Substitutions in a minibinder against a pyridoxamine 5'-phosphate oxidase N-terminal domain-containing protein

The binder covers a surface of β-strands and adjoining loops, where aliphatic and aromatic side chains lie alongside charged ones. This surface belongs to a pyridoxamine 5'-phosphate oxidase N-terminal domain-containing protein from the Terrabacteria group. All structures and binding effects are computed, and none has been tested experimentally.

Target sequence: MELDEKYREFLHQHHAAAMITIARDGTPKAVRVGVALVDGRLWSSGTVGRVRTKRLRRDPRCTLFVFDQGYSFLTIESTVTVLDGPDAAHQNLELFRVMQHRPAGRLNWYGEELDEDAFLARMADEQRLIYEFAPTNAYGSF

Starting binder, 63 residues: MRRPWNPDSAVRLLDVRFDPDRGNAWILTIEWPTPDGTIRVGTIYFRTDGDNVEVDVTERRRR

The two are predicted to dock like this:
């Protein structure tokens, strides 16, 4: 589905989310993640080896709870496509430029300031991939 | 085991509470269908500034 403009505006301003997935035994799992719209596509970062990645390849259901520092939230029910191709490091670079509001120059990675080449090498070394969310429902309070 | 995905099987948010007195905590009540035909209900707890998320599942058999 296409997200309404009010939801896209919230996602441009707020990137903190809880990411809810379902384990094979039916138990929900949740983790804090960053999310952003990158050229209209809703993305978050993961790694090849994470249990969450394996879970999503089996059961692509994912609900995001995006929140601000106050009382506002946006819930997005979705399915996930894992983008783990040769462009994954560069896709992560694009994502973190949007989340950090840095369209050029150095990026922060856990307190380190990395130039673009160093950042790309770090994404490759960590085997980073992208979770691409296809929204199926959205609702919030803001 | 691979199943056909049905959008009506999504994890749904039943309730949201925000508690400013407990470190700006979010308490989410969620429900989701499971492959065995039951619907489970649970809570997710986390603080706005915290990295940790707690999940507590309350099993409910609902149709």
């Amino acid at each position: 589905m296409e997200l309404d403009e009010k939801y896209r505006e919230f996602l441009h301003q707020h990137h903190a989310a809880a990411m809810i997935t379902i384990a094979r035994d039916g138990t929900p799992k949740a983790v804090r993640v960053g999310v952003a719209l990158v050229d209209g596509r809703l993305w978050s970062s993961g790694t090849v080896g994470r249990v969450r990645t394996k879970r999503l390849r089996r059961d692509p259901r994912c609900t995001l709870f995006v929140f601000d520092q106050g009382y506002s939230f946006l819930t997005i029910e979705s399915t996930v496509t894992v983008l783990d191709g040769p462009d994954a490091a560069h896709q992560n670079l694009e994502l973190f430029r949007v989340m950090q509001h840095r369209p050029a120059g150095r990026l922060n990675w856990y307190g380190e300031e990395l130039d673009e080449d160093a950042f790309l090498a770090r994404m490759a070394d960590e085997q980073r991939l992208i979770y691409e969310f296809a929204p199926t429902n959205a609702y919030g309070s803001f | 085991m691979r199943r056909p995905w049905n959008p009506d099987s999504a994890v749904r948010l039943l309730d949201v509470r925000f508690d400013p007195d407990r470190g700006n905590a979010w308490i989410l009540t969620i429900e989701w269908p499971t492959p065995d035909g039951t619907i489970r209900v649970g809570t997710i707890y986390f603080r706005t500034d915290g990295d940790n998320v707690e999940v507590d599942v309350t099993e409910r058999r609902r149709r």

Residues belong to the binder unless identified as the target's. Each variant is made from, and compared with, the current lead, initially the starting binder.

1. Where R12→E and D49→H are made, predicted affinity drops sharply. R12 lightly contacts target E77 and Y139, and D49 grazes target R32, but the variant cannot be placed reliably. Repulsion between E12 and target E77 may contribute, although neither substitution is tested alone.

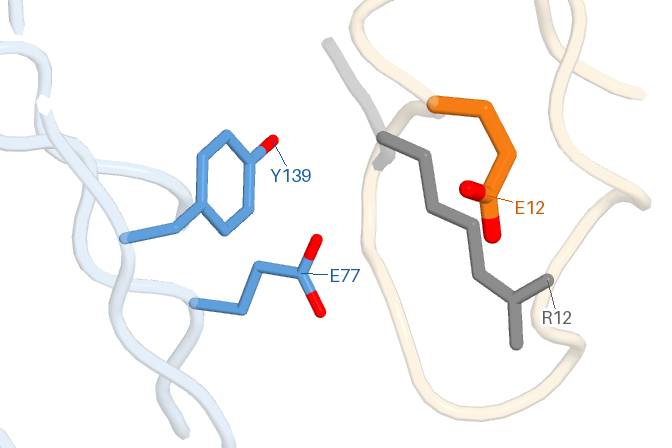
R12→E beside target E77 and Y139, with the old side chain gray, the new one orange and target residues blue. Each close-up shows one of several predicted models, with close polar atoms joined by dashes; a bond that most other predictions lack is treated as absent in the text.

2. The modelled interaction of the N52→D, V55→I variant gains strength over the current lead. Position 52 makes no steady contact in either form. V55 rests on target P28, whereas the larger I55 meets target A30 and V31, perhaps fitting that strand better. Both substitutions are carried forward.

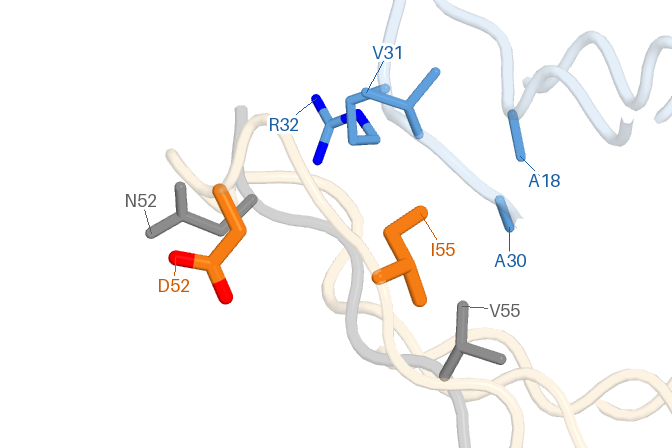
V55→I and N52→D with target A18, A30, V31 and R32, the old binder overlaid on the new pose.

3. With S9→L, R47→P and D51→P, predicted affinity rises. Position 9 keeps its backbone hydrogen bond to target R61 but loses its bond to target E77. Position 47 loses its backbone bond to target R32 in this model, and position 51 remains without steady contact. The pose shifts, bringing W5 against target R61 and T79. The prolines may help by restricting the backbone, but the contacts offer no clear explanation. This variant becomes the current lead.

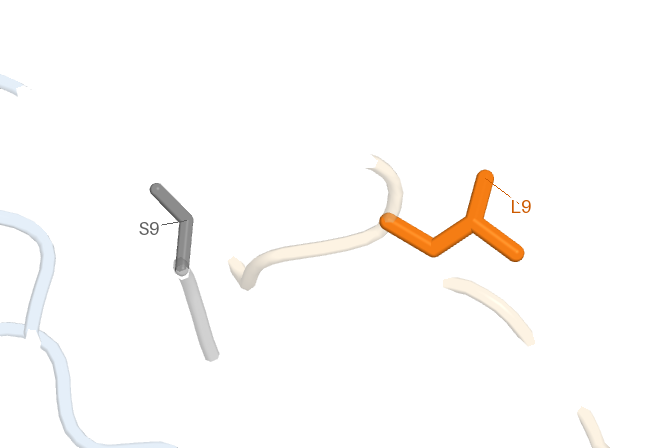
S9→L, with the old binder overlaid on the new pose.

4. The computed verdict on R40→G and T48→I is essentially unchanged binding. Neither R40 nor G40 engages the target steadily. I48, like threonine, touches target F67 and bonds through its backbone to target R32, suggesting that the hydroxyl is dispensable. The current lead stays.

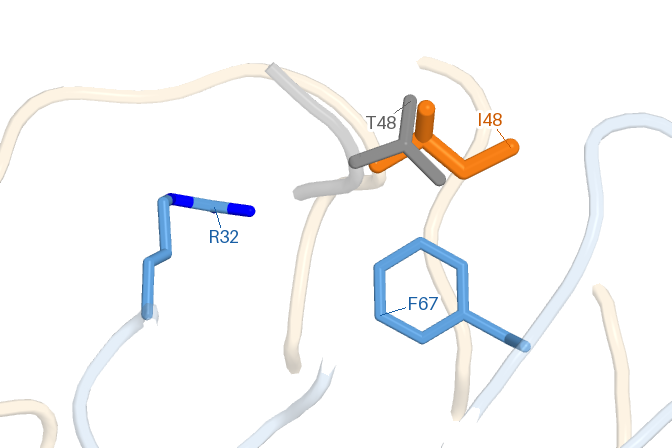
T48→I beside target R32 and F67.

5. Predicted affinity after W5→Y, R12→A and V16→F is greatly reduced. W5 lies against target P60, R61 and T79, whereas tyrosine only brushes that arginine. Alanine removes the salt bridge from R12 to target E77, while F16 retains valine's contacts with target F65 and F73. Lost packing and charge pairing are both plausible causes.

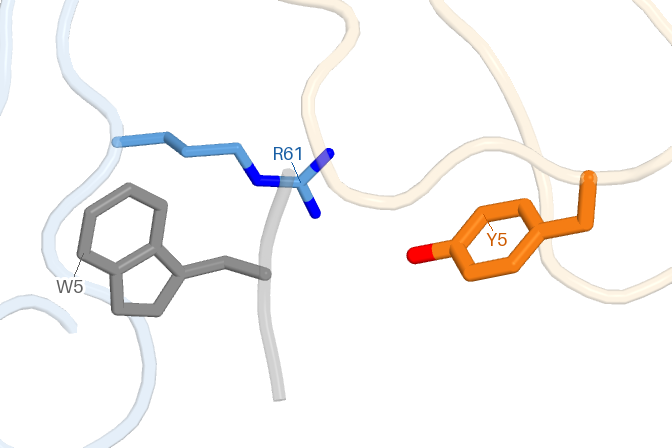
W5→Y near target R61, the old binder overlaid on the new pose.

6. Swapping in V16→T and I55→V is expected to leave binding about as strong. The more polar T16 keeps contact with target F73 but loses target F65. V55 preserves the main-chain hydrogen bond that I55 makes with target A30 and also nestles against that residue, so isoleucine seems unnecessary in this pose. Neither substitution is kept.

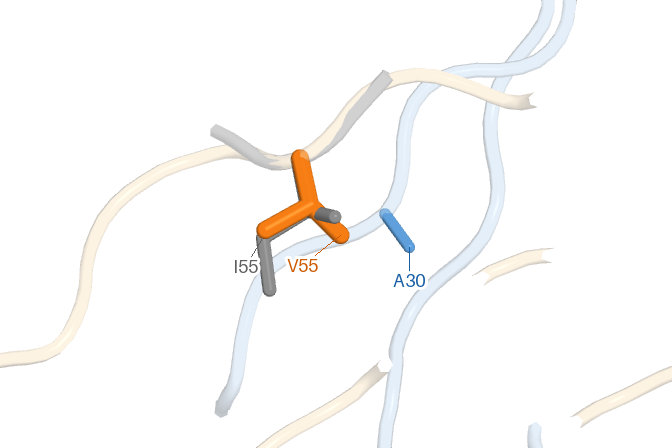
I55→V beside target A30.

7. Where R12→V, I44→M and I55→G are made, predicted affinity falls steeply. In the current lead, R12 pairs with target E77, I44 contacts target I20 and A30, and I55 bonds to the target backbone at A30. No dependable pose emerges for the variant, so charge loss, altered packing and glycine's flexibility remain only candidate explanations.

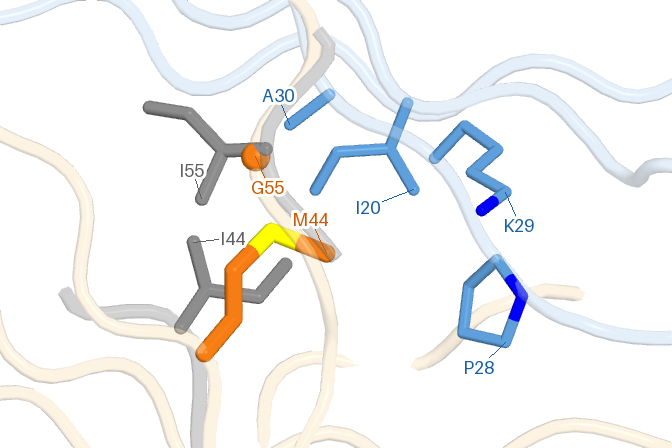
I44→M and I55→G with target I20, P28, K29 and A30.

8. The modelled interaction of the V11→D, W32→Y, T48→V variant loses much of the current lead's strength. Beforehand, V11 sits against target I20 and I22, W32 against target P28, and T48 against target F67. The variant's placement is uncertain. Burying aspartate among isoleucines is probably costly, though its effect is not isolated.

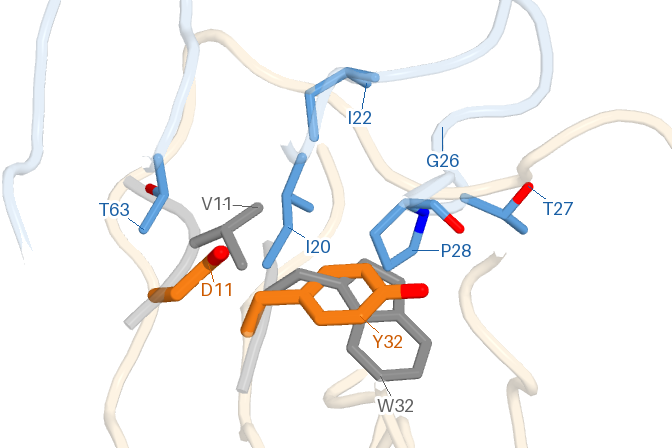
V11→D and W32→Y with target I20, I22, G26, T27, P28 and T63, the variant overlaid on the earlier pose.

9. With L9→F, L13→Y and F46→L, predicted affinity falls sharply. F9 keeps the backbone bond to target R61. Y13 stays in contact with target Y139 but loses leucine's backbone bond to it, and the smaller L46 no longer reaches target A30 and V31. Either loss could loosen the fit against the strands.

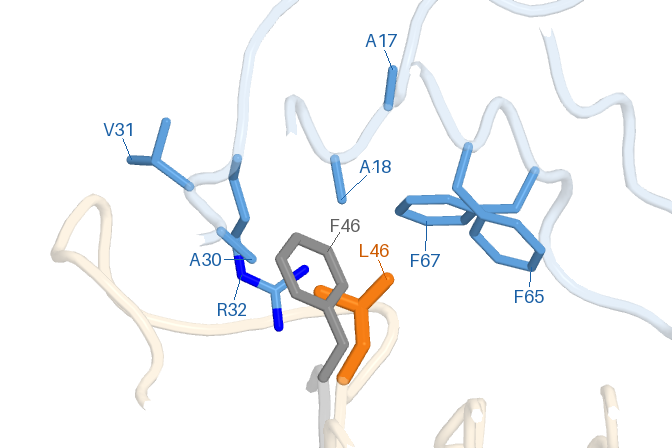
F46→L among target A17, A18, A30, V31, R32, F65 and F67.

10. The computed verdict on D8→R, P33→L and V53→E is improved binding. D8 has no steady partner, whereas the longer R8 reaches target T79. L33 gives up proline's marginal contacts, and position 53 still only skims target A30 and V31. Nearby, L9 gains target E77 and A10 trades it for target I22 and R61, while W5 loses contacts. This loop rearrangement may underlie the gain. All three substitutions are carried forward.

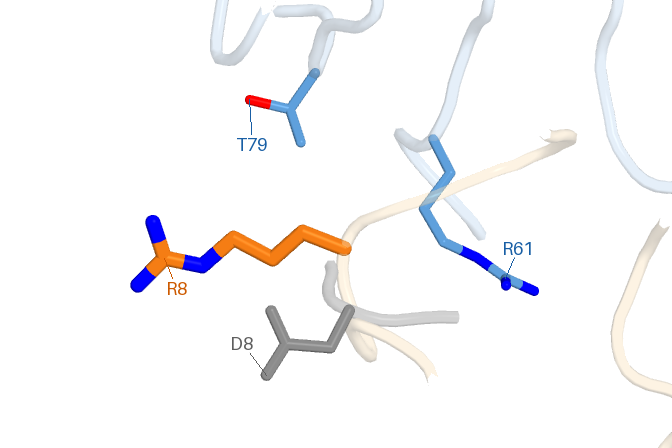
D8→R with target R61 and T79, the old binder overlaid on the new pose.

11. Predicted affinity after W32→V and E54→W is greatly reduced. Valine still touches target P28 but cannot supply tryptophan's hydrogen bond to the target G26 backbone. Position 54 exchanges contact with target K29 and a salt bridge to target R55 for contact with target F96, and the pose shifts. The new hydrophobic contact apparently fails to compensate.

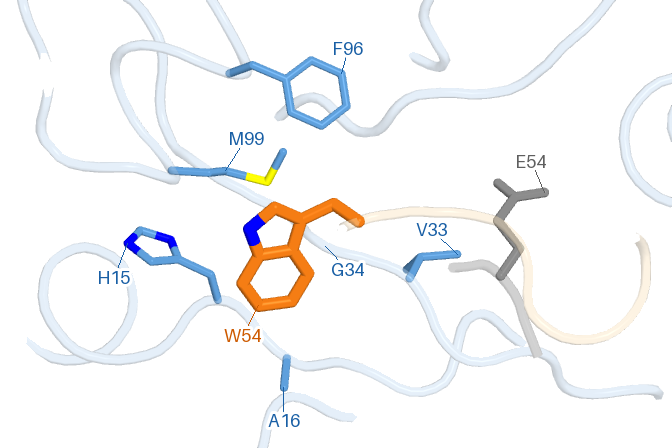
E54→W with target H15, A16, V33, G34, F96 and M99, the old binder overlaid on the new pose.

12. Swapping in L9→G, L13→Y and V16→I is expected to leave a weaker binder. G9 loses contact with target E77. Y13 gains a hydrogen bond to target T75 but loses contact with target F65 and the backbone bond to target Y139. I16 keeps valine's partners. The V11 backbone also releases target T63, suggesting that this segment is less well seated.

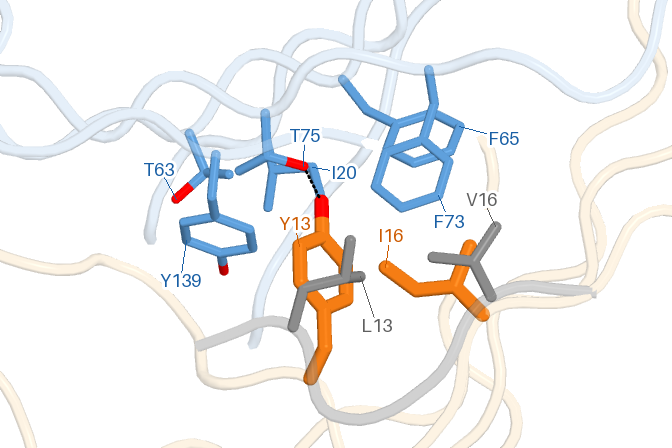
L13→Y and V16→I with target I20, T63, F65, F73, T75 and Y139.

13. Where R8→E and L28→K are made, predicted affinity drops steeply. R8 contacts target T79 and L28 contacts target F65 in the current lead, but the variant has no reliable bound arrangement. Placing a charged lysine against the aromatic patch is a likely penalty, although the charge reversal at position 8 may also matter.

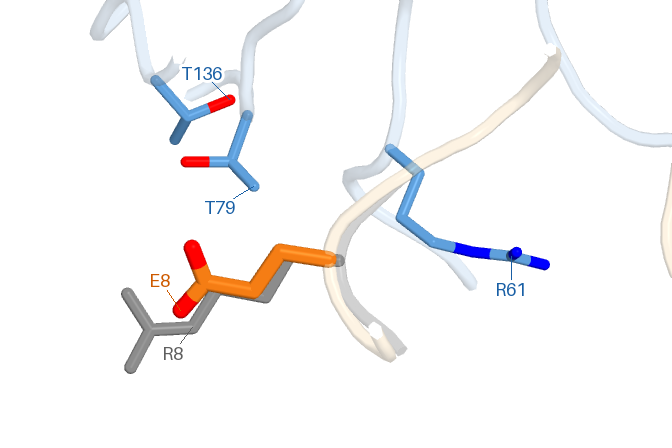
R8→E near target R61, T79 and T136.

14. The modelled interaction of the W32→Q, E54→F, I55→H variant is far weaker than the current lead's. Glutamine preserves tryptophan's bond to target G26 and contact with target P28. In a shifted pose, F54 meets target V31 instead of pairing with target R55, and H55 leaves target A30 for target Y110. The salt bridge from D52 to target R50 also disappears, so displacement of this binder loop may contribute.

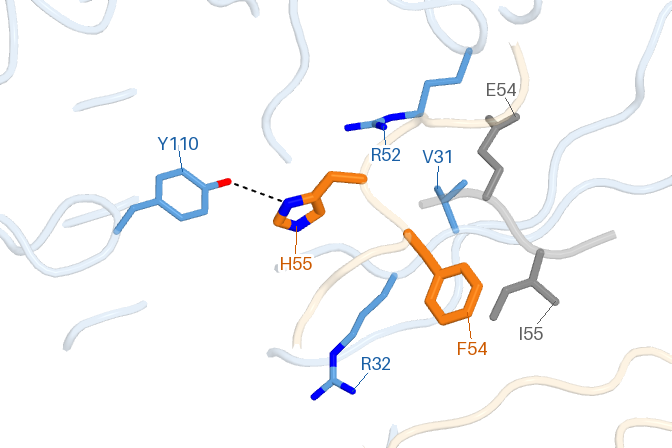
E54→F and I55→H with target V31, R32, R52 and Y110, the old binder overlaid on the new pose.

15. With L9→D and L28→T, predicted affinity falls greatly. D9 keeps the backbone bond to target R61 but loses contact with target E77, which may repel it. T28 still touches target F65, although a shorter, polar side chain probably covers that ring less well than leucine.

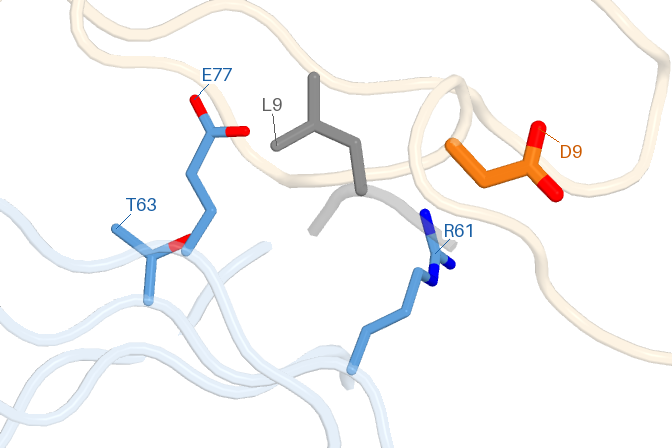
L9→D near target R61, T63 and E77.

16. The computed verdict on L9→Y and L13→G is much reduced binding. Y9 retains leucine's contacts and adds a hydrogen bond to target N137. G13 loses target F65 and T75, keeping only a glancing contact with target Y139, without the backbone bond. Removal of this hydrophobic side chain seems the likelier cause.

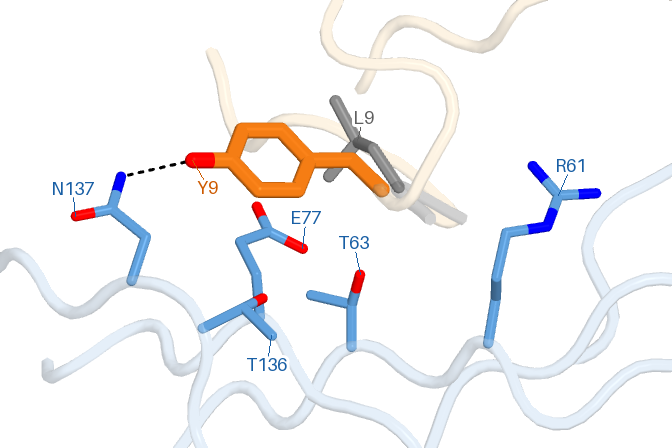
L9→Y with target R61, T63, E77, T136 and N137.

17. Predicted affinity after R8→F, F18→L and E54→A is about unchanged. The three positions keep their contacts with target T79, Y71 and K29, respectively. The salt bridge to target R55 disappears, as do backbone bonds from T48 and G50 to target R32, so these appear dispensable unless another change compensates. The current lead stays.

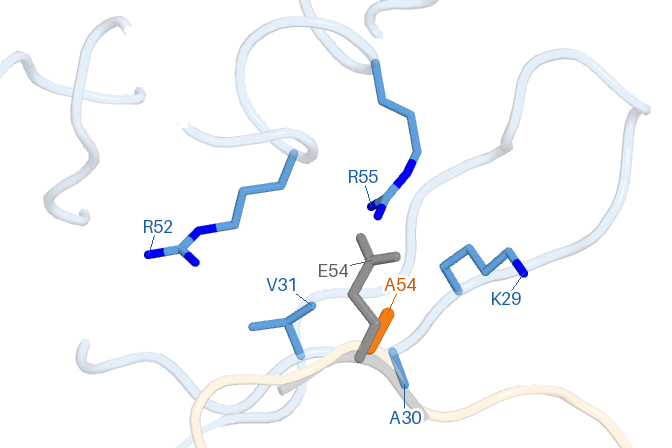
E54→A with target K29, A30, V31, R52 and R55.

The best design overall is variant 10, predicted to bind far better than the starting binder and with a confidently modelled interface. It carries D8→R, S9→L, P33→L, R47→P, D51→P, N52→D, V53→E and V55→I.

Final sequence: MRRPWNPRLAVRLLDVRFDPDRGNAWILTIEWLTPDGTIRVGTIYFPTDGPDEEIDVTERRRR

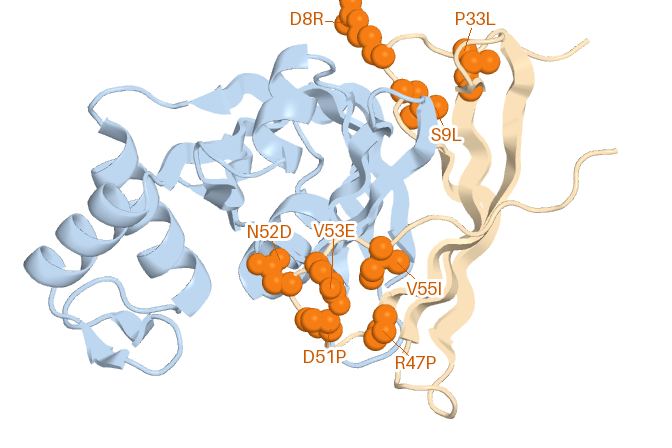
The final complex, with the target pale blue, the binder pale orange and side chains that differ from the start as orange spheres.

The predictions favor a hydrophobic binder face over the target's strands. L13, V16, W26 and L28 gather around target F65, V11 and I44 cover target I20, F46 reaches target A18, A30, V31 and F67, and I30 and W32 meet target P28. Leucine appears well suited to positions 13 and 28, aliphatic side chains to 11 and 44, and large aromatics to 32 and 46. Every variant altering these positions fares worse, though always with other substitutions present.

Around this face, the favored design makes backbone hydrogen bonds to target A30, R32, R61, T63 and Y139, and its acidic D52, E54 and D56 pair with target R50, R55 and K29, respectively. In the combinations tried, the models tolerate phenylalanine at binder position 8, threonine at 16, leucine at 18, isoleucine at 48, alanine at 54 and valine at 55. They disfavor combinations that put charge at 11 or 28, replace R12, place bulky aromatics at 54, or put glycine or histidine at 55.